Target, general odorant-binding protein 2-like from Papilio: MDMGLLHWCLSCALAGLALTAAPAAATAEIMSHVTAHFGQTLEECREESGLTMDMMEAFAHYWSEDFGKATVQREFGCALICMSHKFSLLQDDVRLHHLNMDDYIRSFPNGELLSTKMVSMIHECERQYDSVEDDCDRIVDVSLCFRSAAQREGIAPNLAMVEAALEQYT

Starting design, a 78-residue minibinder: MKEYLRELAELLRKHINDTSMVKFTLVWAQEAFKRIIREGTDEEKYTAQEILNFIKNMGNPPSPEEIEKLAELLEELA

Structure prediction before any mutation:
């Protein structure tokens, strides 16, 4: 082992740390803006989906630590389907439209940092829940799976980040 | 429309100190009132415009006092 190889290994380690830390934080910020922008459509979808005003609270706290299957109902999935149609994010079989989702995420500043990862995570969750026949129930499961994956990857925003992103719409 | 105003006031008061919920609720209310201004009766449009003007003049983020005044306005117009 000469000094050149050791130097190269140290350089790679430092670059790896900087890349993982910076992209994760920047990616969570992009996710906060996606959440705020996507969330604008919830009111438009409320009546169609049978969502009560109390159930809308679930969406406002989507990224909180205590959010889970006990906080949402089938109507939450129906609302997500309605909202997704506003941006053409679903295929006819109520699965993710990969190109349209990629385009949607890339429309946000620096969205390329999130788009490929988000599409991949949702697709993997869709494979896990493909046997769920009811579209609304499946979308709840896929959404919770995606949320958990985003938390494990360190790209889930906290509520303060979403609150800051919402200032663009108030 | 009257039932929506009552429900909105109740939601705002329930979460008056929850900034995330208040901000989302105001975003949703603004989208609903913009739709009413486009598609509602003349009376509904006038009411929706009055409420939007009130929201526009609140702080960002609005104080709990401002949210309580909005809830009172919503109930008065309902």

The site was almost entirely helical, drawing on target residues 40 to 61 and 159 to 170. It mixed nonpolar side chains (M53, M56, A60, V162, L166) with acidic ones (E43, E57, E163, E167). The binder's first helix lay against target M53 and E57, while its second presented F24, V27 and W28. All structures and outcomes here were computed by a model, and none was tested at the bench.

## Round 1: positions 31 and 75

Changing E to Q at position 31 and E to D at position 75 was predicted to boost binding. Residue 31, on helix 2, only grazed target Q40 before and after, and residue 75, on helix 4, made no lasting contact. Removing a negative charge may suit this acidic site, but the contacts offered no clear explanation. Both mutations were kept.

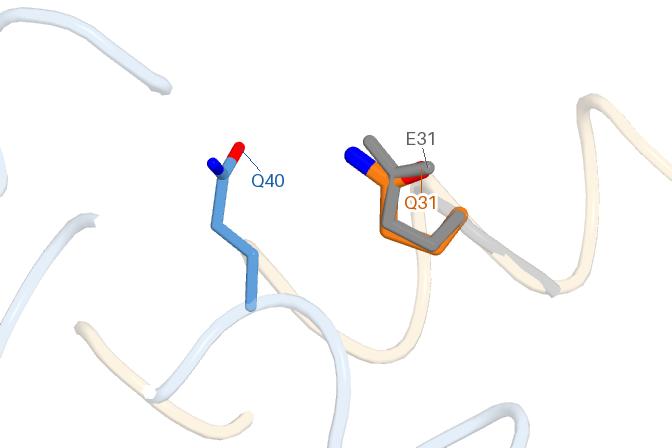
E to Q at position 31 beside target Q40, with the old side chain gray, the new one orange and the target blue. Here and below, any dashes link polar atoms that lie close in one sampled model; the description keeps to bonds found in a majority of the models.

## Round 2: positions 18 and 21

For D to Y at position 18 with M to K at position 21, the predicted effect was negative. Binder D18, in the loop after helix 1, had hydrogen-bonded to target H61, which tyrosine hardly reached. K21 packed against target E57, A60 and H61 without forming a salt bridge. The lost bond or a partly buried charge could have been responsible, and both mutations were dropped.

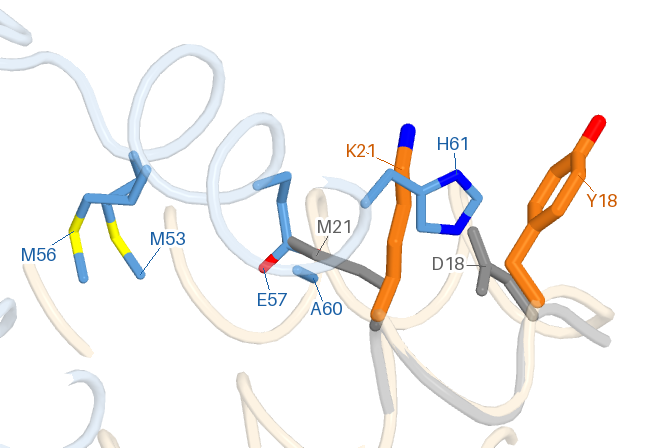
D to Y at position 18 and M to K at position 21, with target E57, A60 and H61.

## Round 3: position 24

F to M at position 24 was predicted to diminish binding and was discarded. The ring, on helix 2, had rested against target G39, F59, A60, V162 and L166. Methionine lost G39 and V162, suggesting that a slim, flexible chain filled this nonpolar patch less well.

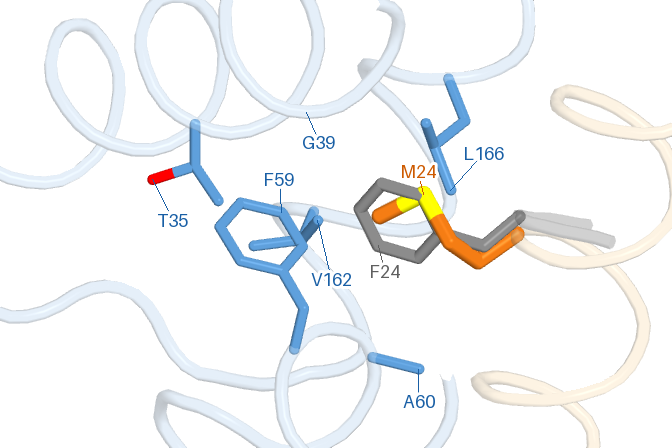
F to M at position 24 among target G39, F59, A60, V162 and L166.

## Round 4: positions 4, 11, 18 and 23

This round combined Y to H at position 4, L to F at position 11, D to K at position 18 and K to E at position 23. The predicted effect was strongly negative, and the model could not place the binder reliably. Binder Y4 and L11 had packed on target M53, and K23 had formed a salt bridge with target E167. Glutamate there would probably be repelled, though no single mutation could be blamed. None was kept.

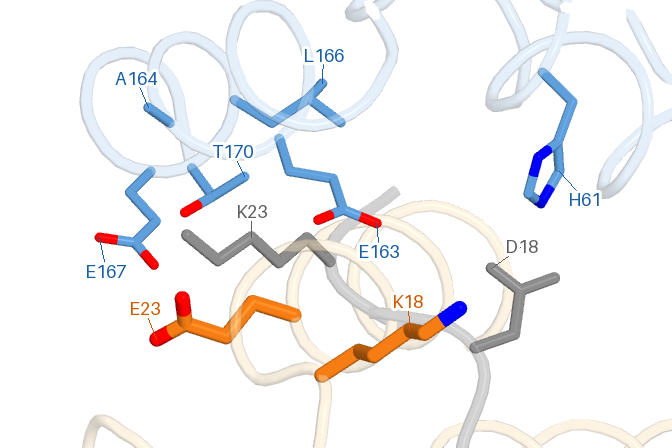
D to K at position 18 and K to E at position 23, near target H61, E163 and E167.

## Round 5: position 7

The predicted effect of E to K at position 7 was positive, giving a new best design so far. Both side chains packed on target M53 from helix 1. Lysine may have complemented nearby target D54, but no new salt bridge appeared to confirm that.

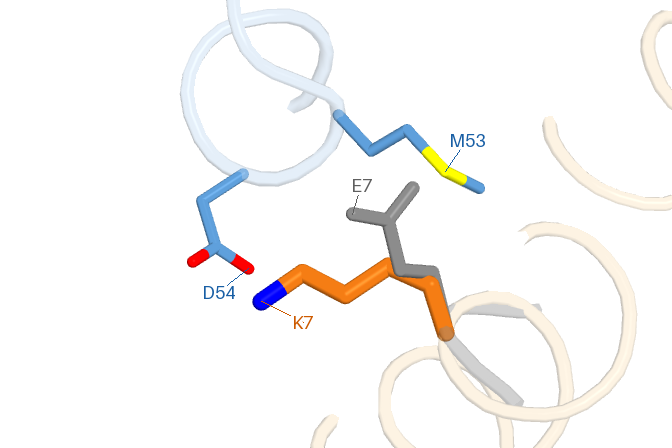
E to K at position 7 beside target M53 and D54.

## Round 6: position 24

Tried again, now alongside K7, F to M at position 24 was predicted to diminish binding sharply and was set aside. No dependable pose emerged. The ring's packing across the nonpolar patch again seemed important, although the steeper drop went unexplained.

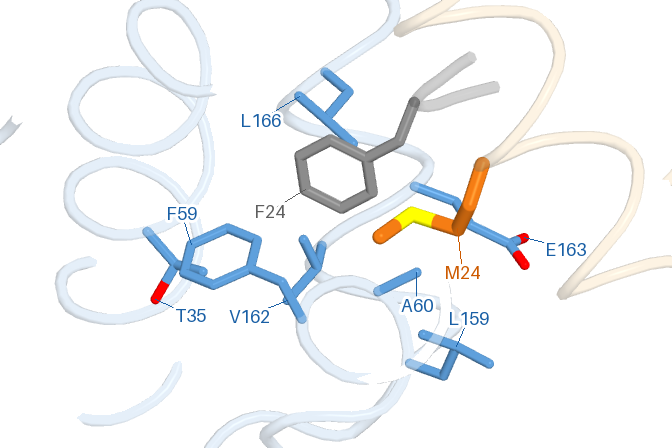
F to M at position 24 with target F59, A60, V162 and L166.

## Round 7: positions 27 and 35

V to A at position 27 and R to K at position 35, both on helix 2, had a large negative predicted effect. Valine had packed on target Q40 and Y169, whereas the smaller alanine met L166 instead. Lysine kept arginine's charge but lost its salt bridge to target E43, perhaps for lack of reach. Either loss could have mattered, and the pair was rejected.

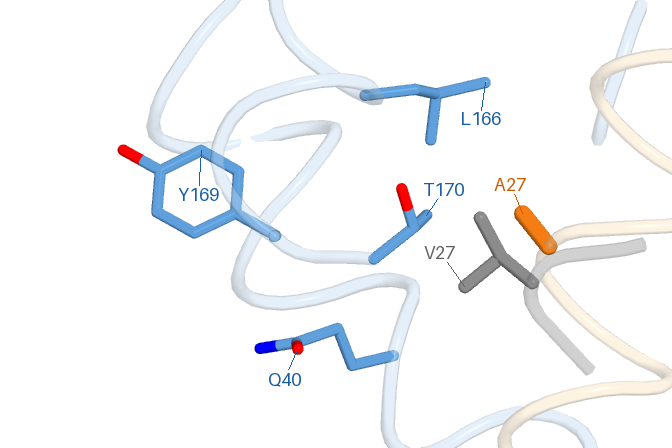
V to A at position 27 near target Q40, L166 and Y169.

## Round 8: position 20

S to F at position 20 left predicted binding about the same. Serine, near the start of helix 2, had hydrogen-bonded to target E163. Phenylalanine gave up that bonding and spread across target A60, H61, L159, V162 and E163, while binder D18 lost its bond to H61. Added packing apparently balanced lost polar contacts, and serine stayed.

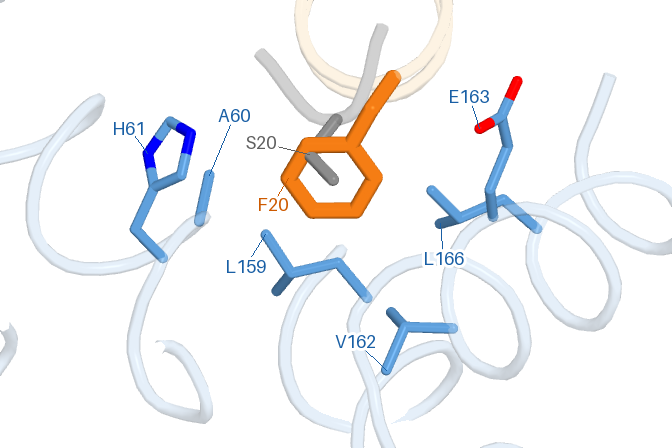
S to F at position 20 against target A60, H61, L159, V162 and E163.

## Round 9: positions 15, 18, 23 and 31

Together, H to R at position 15, D to I at position 18, K to R at position 23 and Q to P at position 31 were predicted to diminish binding greatly. The binder's placement became uncertain. The original residues had engaged target E57, H61, E167 and Q40, respectively. Proline inside helix 2 was a plausible culprit, since it interrupts backbone hydrogen bonding, but it was not tested alone. All were dropped.

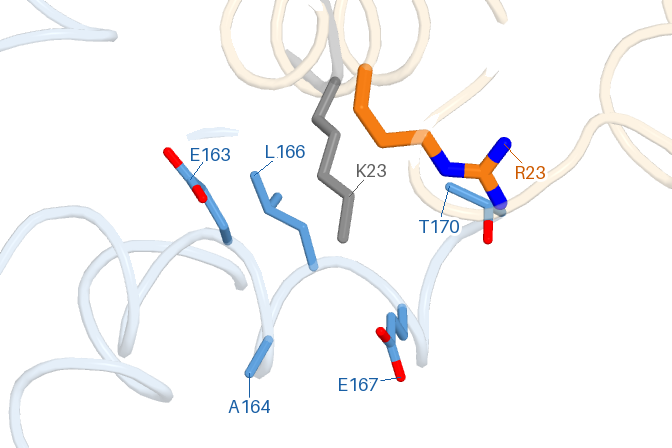
K to R at position 23, laid onto the earlier design's pose, near target E163, L166 and E167.

## Round 10: positions 27 and 28

With V to Q at position 27 and W to N at position 28, the predicted effect was heavily negative, so neither was kept. The model found no convincing complex. Tryptophan had hydrogen-bonded to the backbone of target G39 and packed on Q40, L42, E43 and M56. Polar amides probably could not replace the nonpolar surface that it and valine supplied.

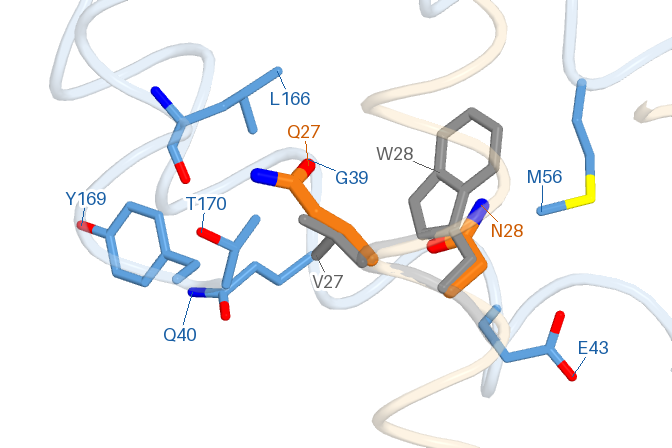
V to Q at position 27 and W to N at position 28, laid onto the earlier design's pose, near target E43, M56 and Y169.

## Round 11: positions 14, 21, 28 and 30

Next came K to R at position 14, M to R at position 21, W to H at position 28 and Q to L at position 30. The set was predicted to diminish binding severely and was discarded. Its pose was too uncertain to interpret. Binder K14 had paired with target D54, M21 had packed on E57 and A60, and Q30 had only skimmed the target. Shrinking W28 again was a suspect, though the other mutations clouded that inference.

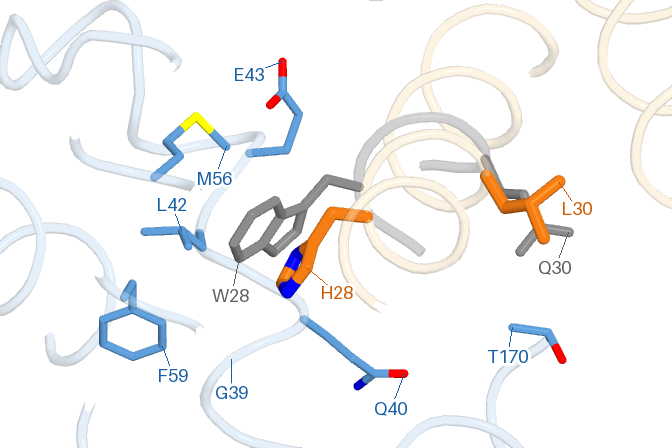
W to H at position 28 and Q to L at position 30, with target L42, E43, M56 and T170.

## Round 12: positions 7, 19, 20 and 77

K to E at position 7, T to P at position 19, S to F at position 20 and L to F at position 77 were jointly predicted to boost binding. All were carried forward, undoing round 5. F20 covered the same patch as in round 8, P19 only brushed target E163, E7 still met target M53, and F77 made no stable contact. Binder Y4 gained a hydrogen bond to target E43, and K14 a salt bridge to E57. Proline often suits the start of a helix and may have steadied F20, which alone had been neutral, but the credit belonged to the combination.

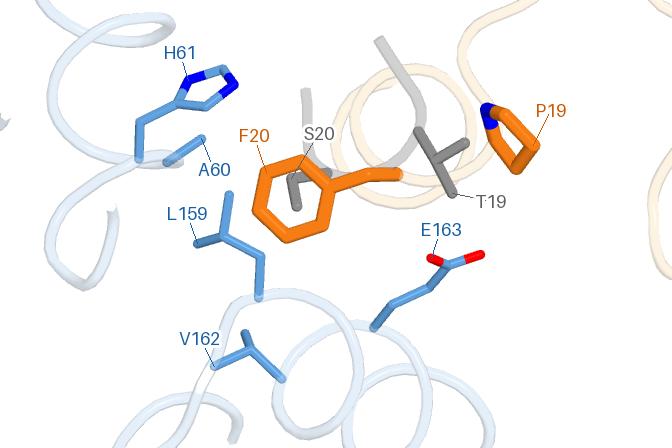
T to P at position 19 and S to F at position 20, beside target A60, H61, L159, V162 and E163.

## Round 13: positions 7, 20, 31 and 32

The predicted effect of E to P at position 7, F to A at position 20, Q to E at position 31 and A to F at position 32 was strongly negative. Alanine lost most of F20's packing. E31 lost a hydrogen bond to the backbone of target Q40 and set a negative charge against target E43, which F32 also touched. P7 may have distorted helix 1, where Y4 and L8 lost contacts. Any of these could have contributed, and none was retained.

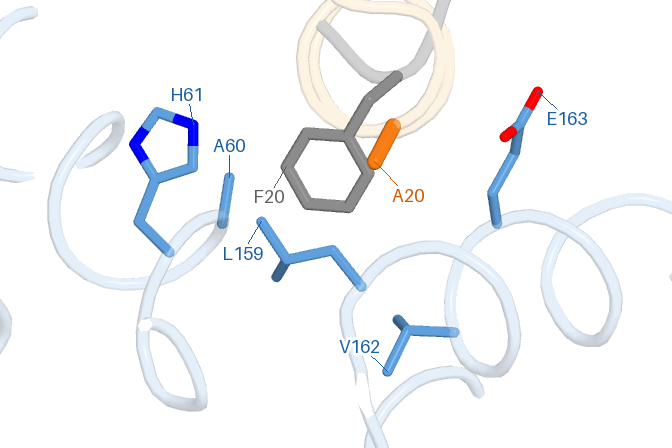
F to A at position 20 facing target A60, H61, L159, V162 and E163.

## Round 14: positions 24 and 60

Pairing F to L at position 24 with N to K at position 60 made little predicted difference, and the best design so far stood. Leucine held target A60 and L166 but, like methionine, lost V162. Binder residue 60, in a loop, traded a hydrogen bond to target E167 for a salt bridge. That may have offset the smaller side chain, or leucine may simply fit better than methionine.

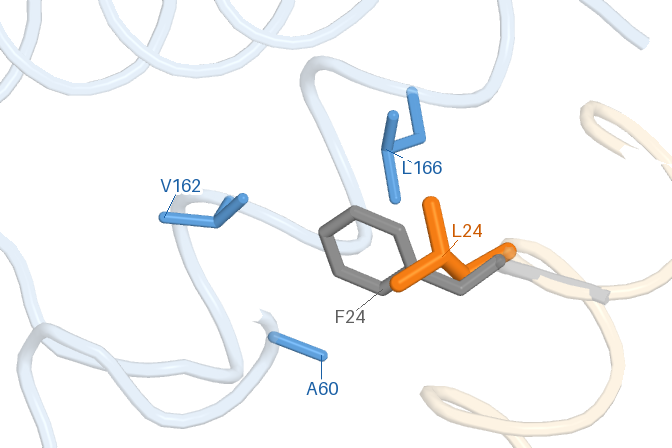
F to L at position 24 with target A60, V162 and L166.

## Round 15: position 46

Predicted binding was essentially unchanged by Y to K at position 46, which was not adopted. Neither side chain, on binder helix 3, made lasting contact with the target.

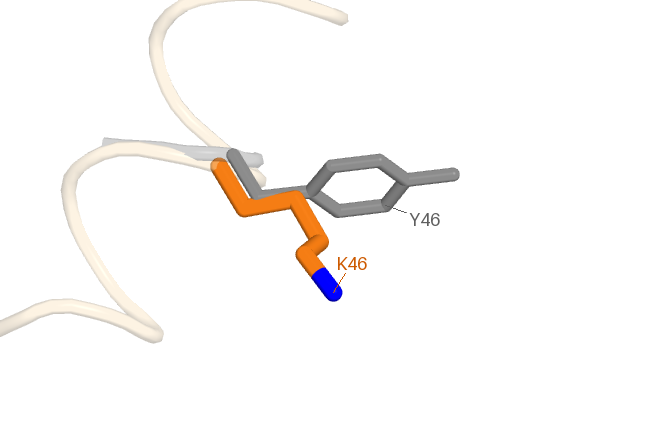
Y to K at position 46, with no target residue close enough to draw.

## Round 16: positions 8 and 20

L to Y at position 8 and F to Y at position 20 had a neutral predicted effect and were not kept. Binder Y8 left target M53 for E43 and M56, hydrogen-bonding to E43 while Y4 lost its own bond there. Y20 kept most of the ring's packing and bonded to the backbone of target A60. Gains and losses seemed to cancel.

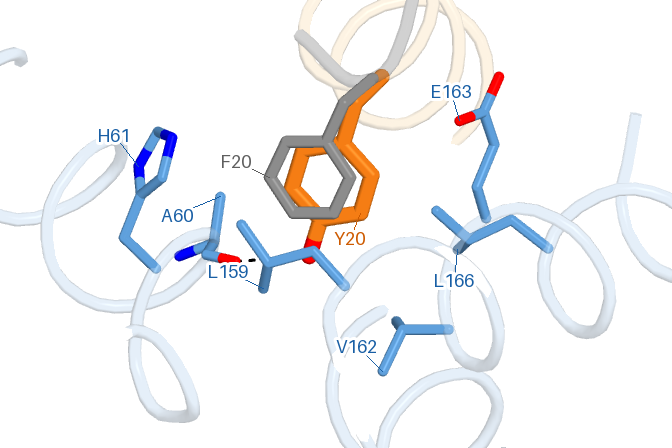
F to Y at position 20 among target A60, H61, L159, V162 and E163.

## What this target wants

The best design overall came from round 12: MKEYLRELAELLRKHINDPFMVKFTLVWAQQAFKRIIREGTDEEKYTAQEILNFIKNMGNPPSPEEIEKLAELLDEFA

It differed from the start by P19, F20, Q31, D75 and F77. Its modelled interface was confident, and its predicted binding was far better than the starting design's.

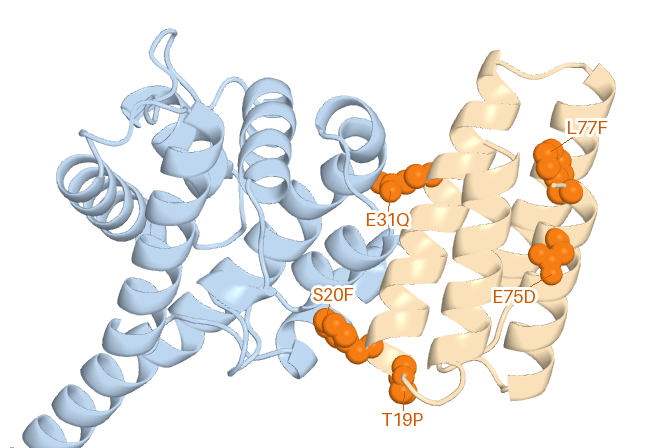
The whole final complex, with the target pale blue, the binder pale orange and side chains that differ from the start as orange spheres.

The predictions favored a nonpolar face on binder helix 2. That meant phenylalanine at 24 against target A60, V162 and L166, valine at 27 against Y169, and tryptophan at 28 against L42 and M56. Leucine at 24 was tolerated alongside K60. An aromatic ring at 20 suited target L159 and V162, though it improved matters only in combination. On helix 1, binder Y4, L8 and L11 covered target M53.

Around that core, the favored design met target acids with positive charges: binder K14 with E57, K23 with E167 and R35 with E43. Neutral Q31 bonded to the target backbone.

The predictions argued against methionine at 24. On evidence from combined mutations only, they also disfavored smaller or polar residues at 27 and 28, positive charge at 21, acids at 23 or 31, and proline within either contacting helix.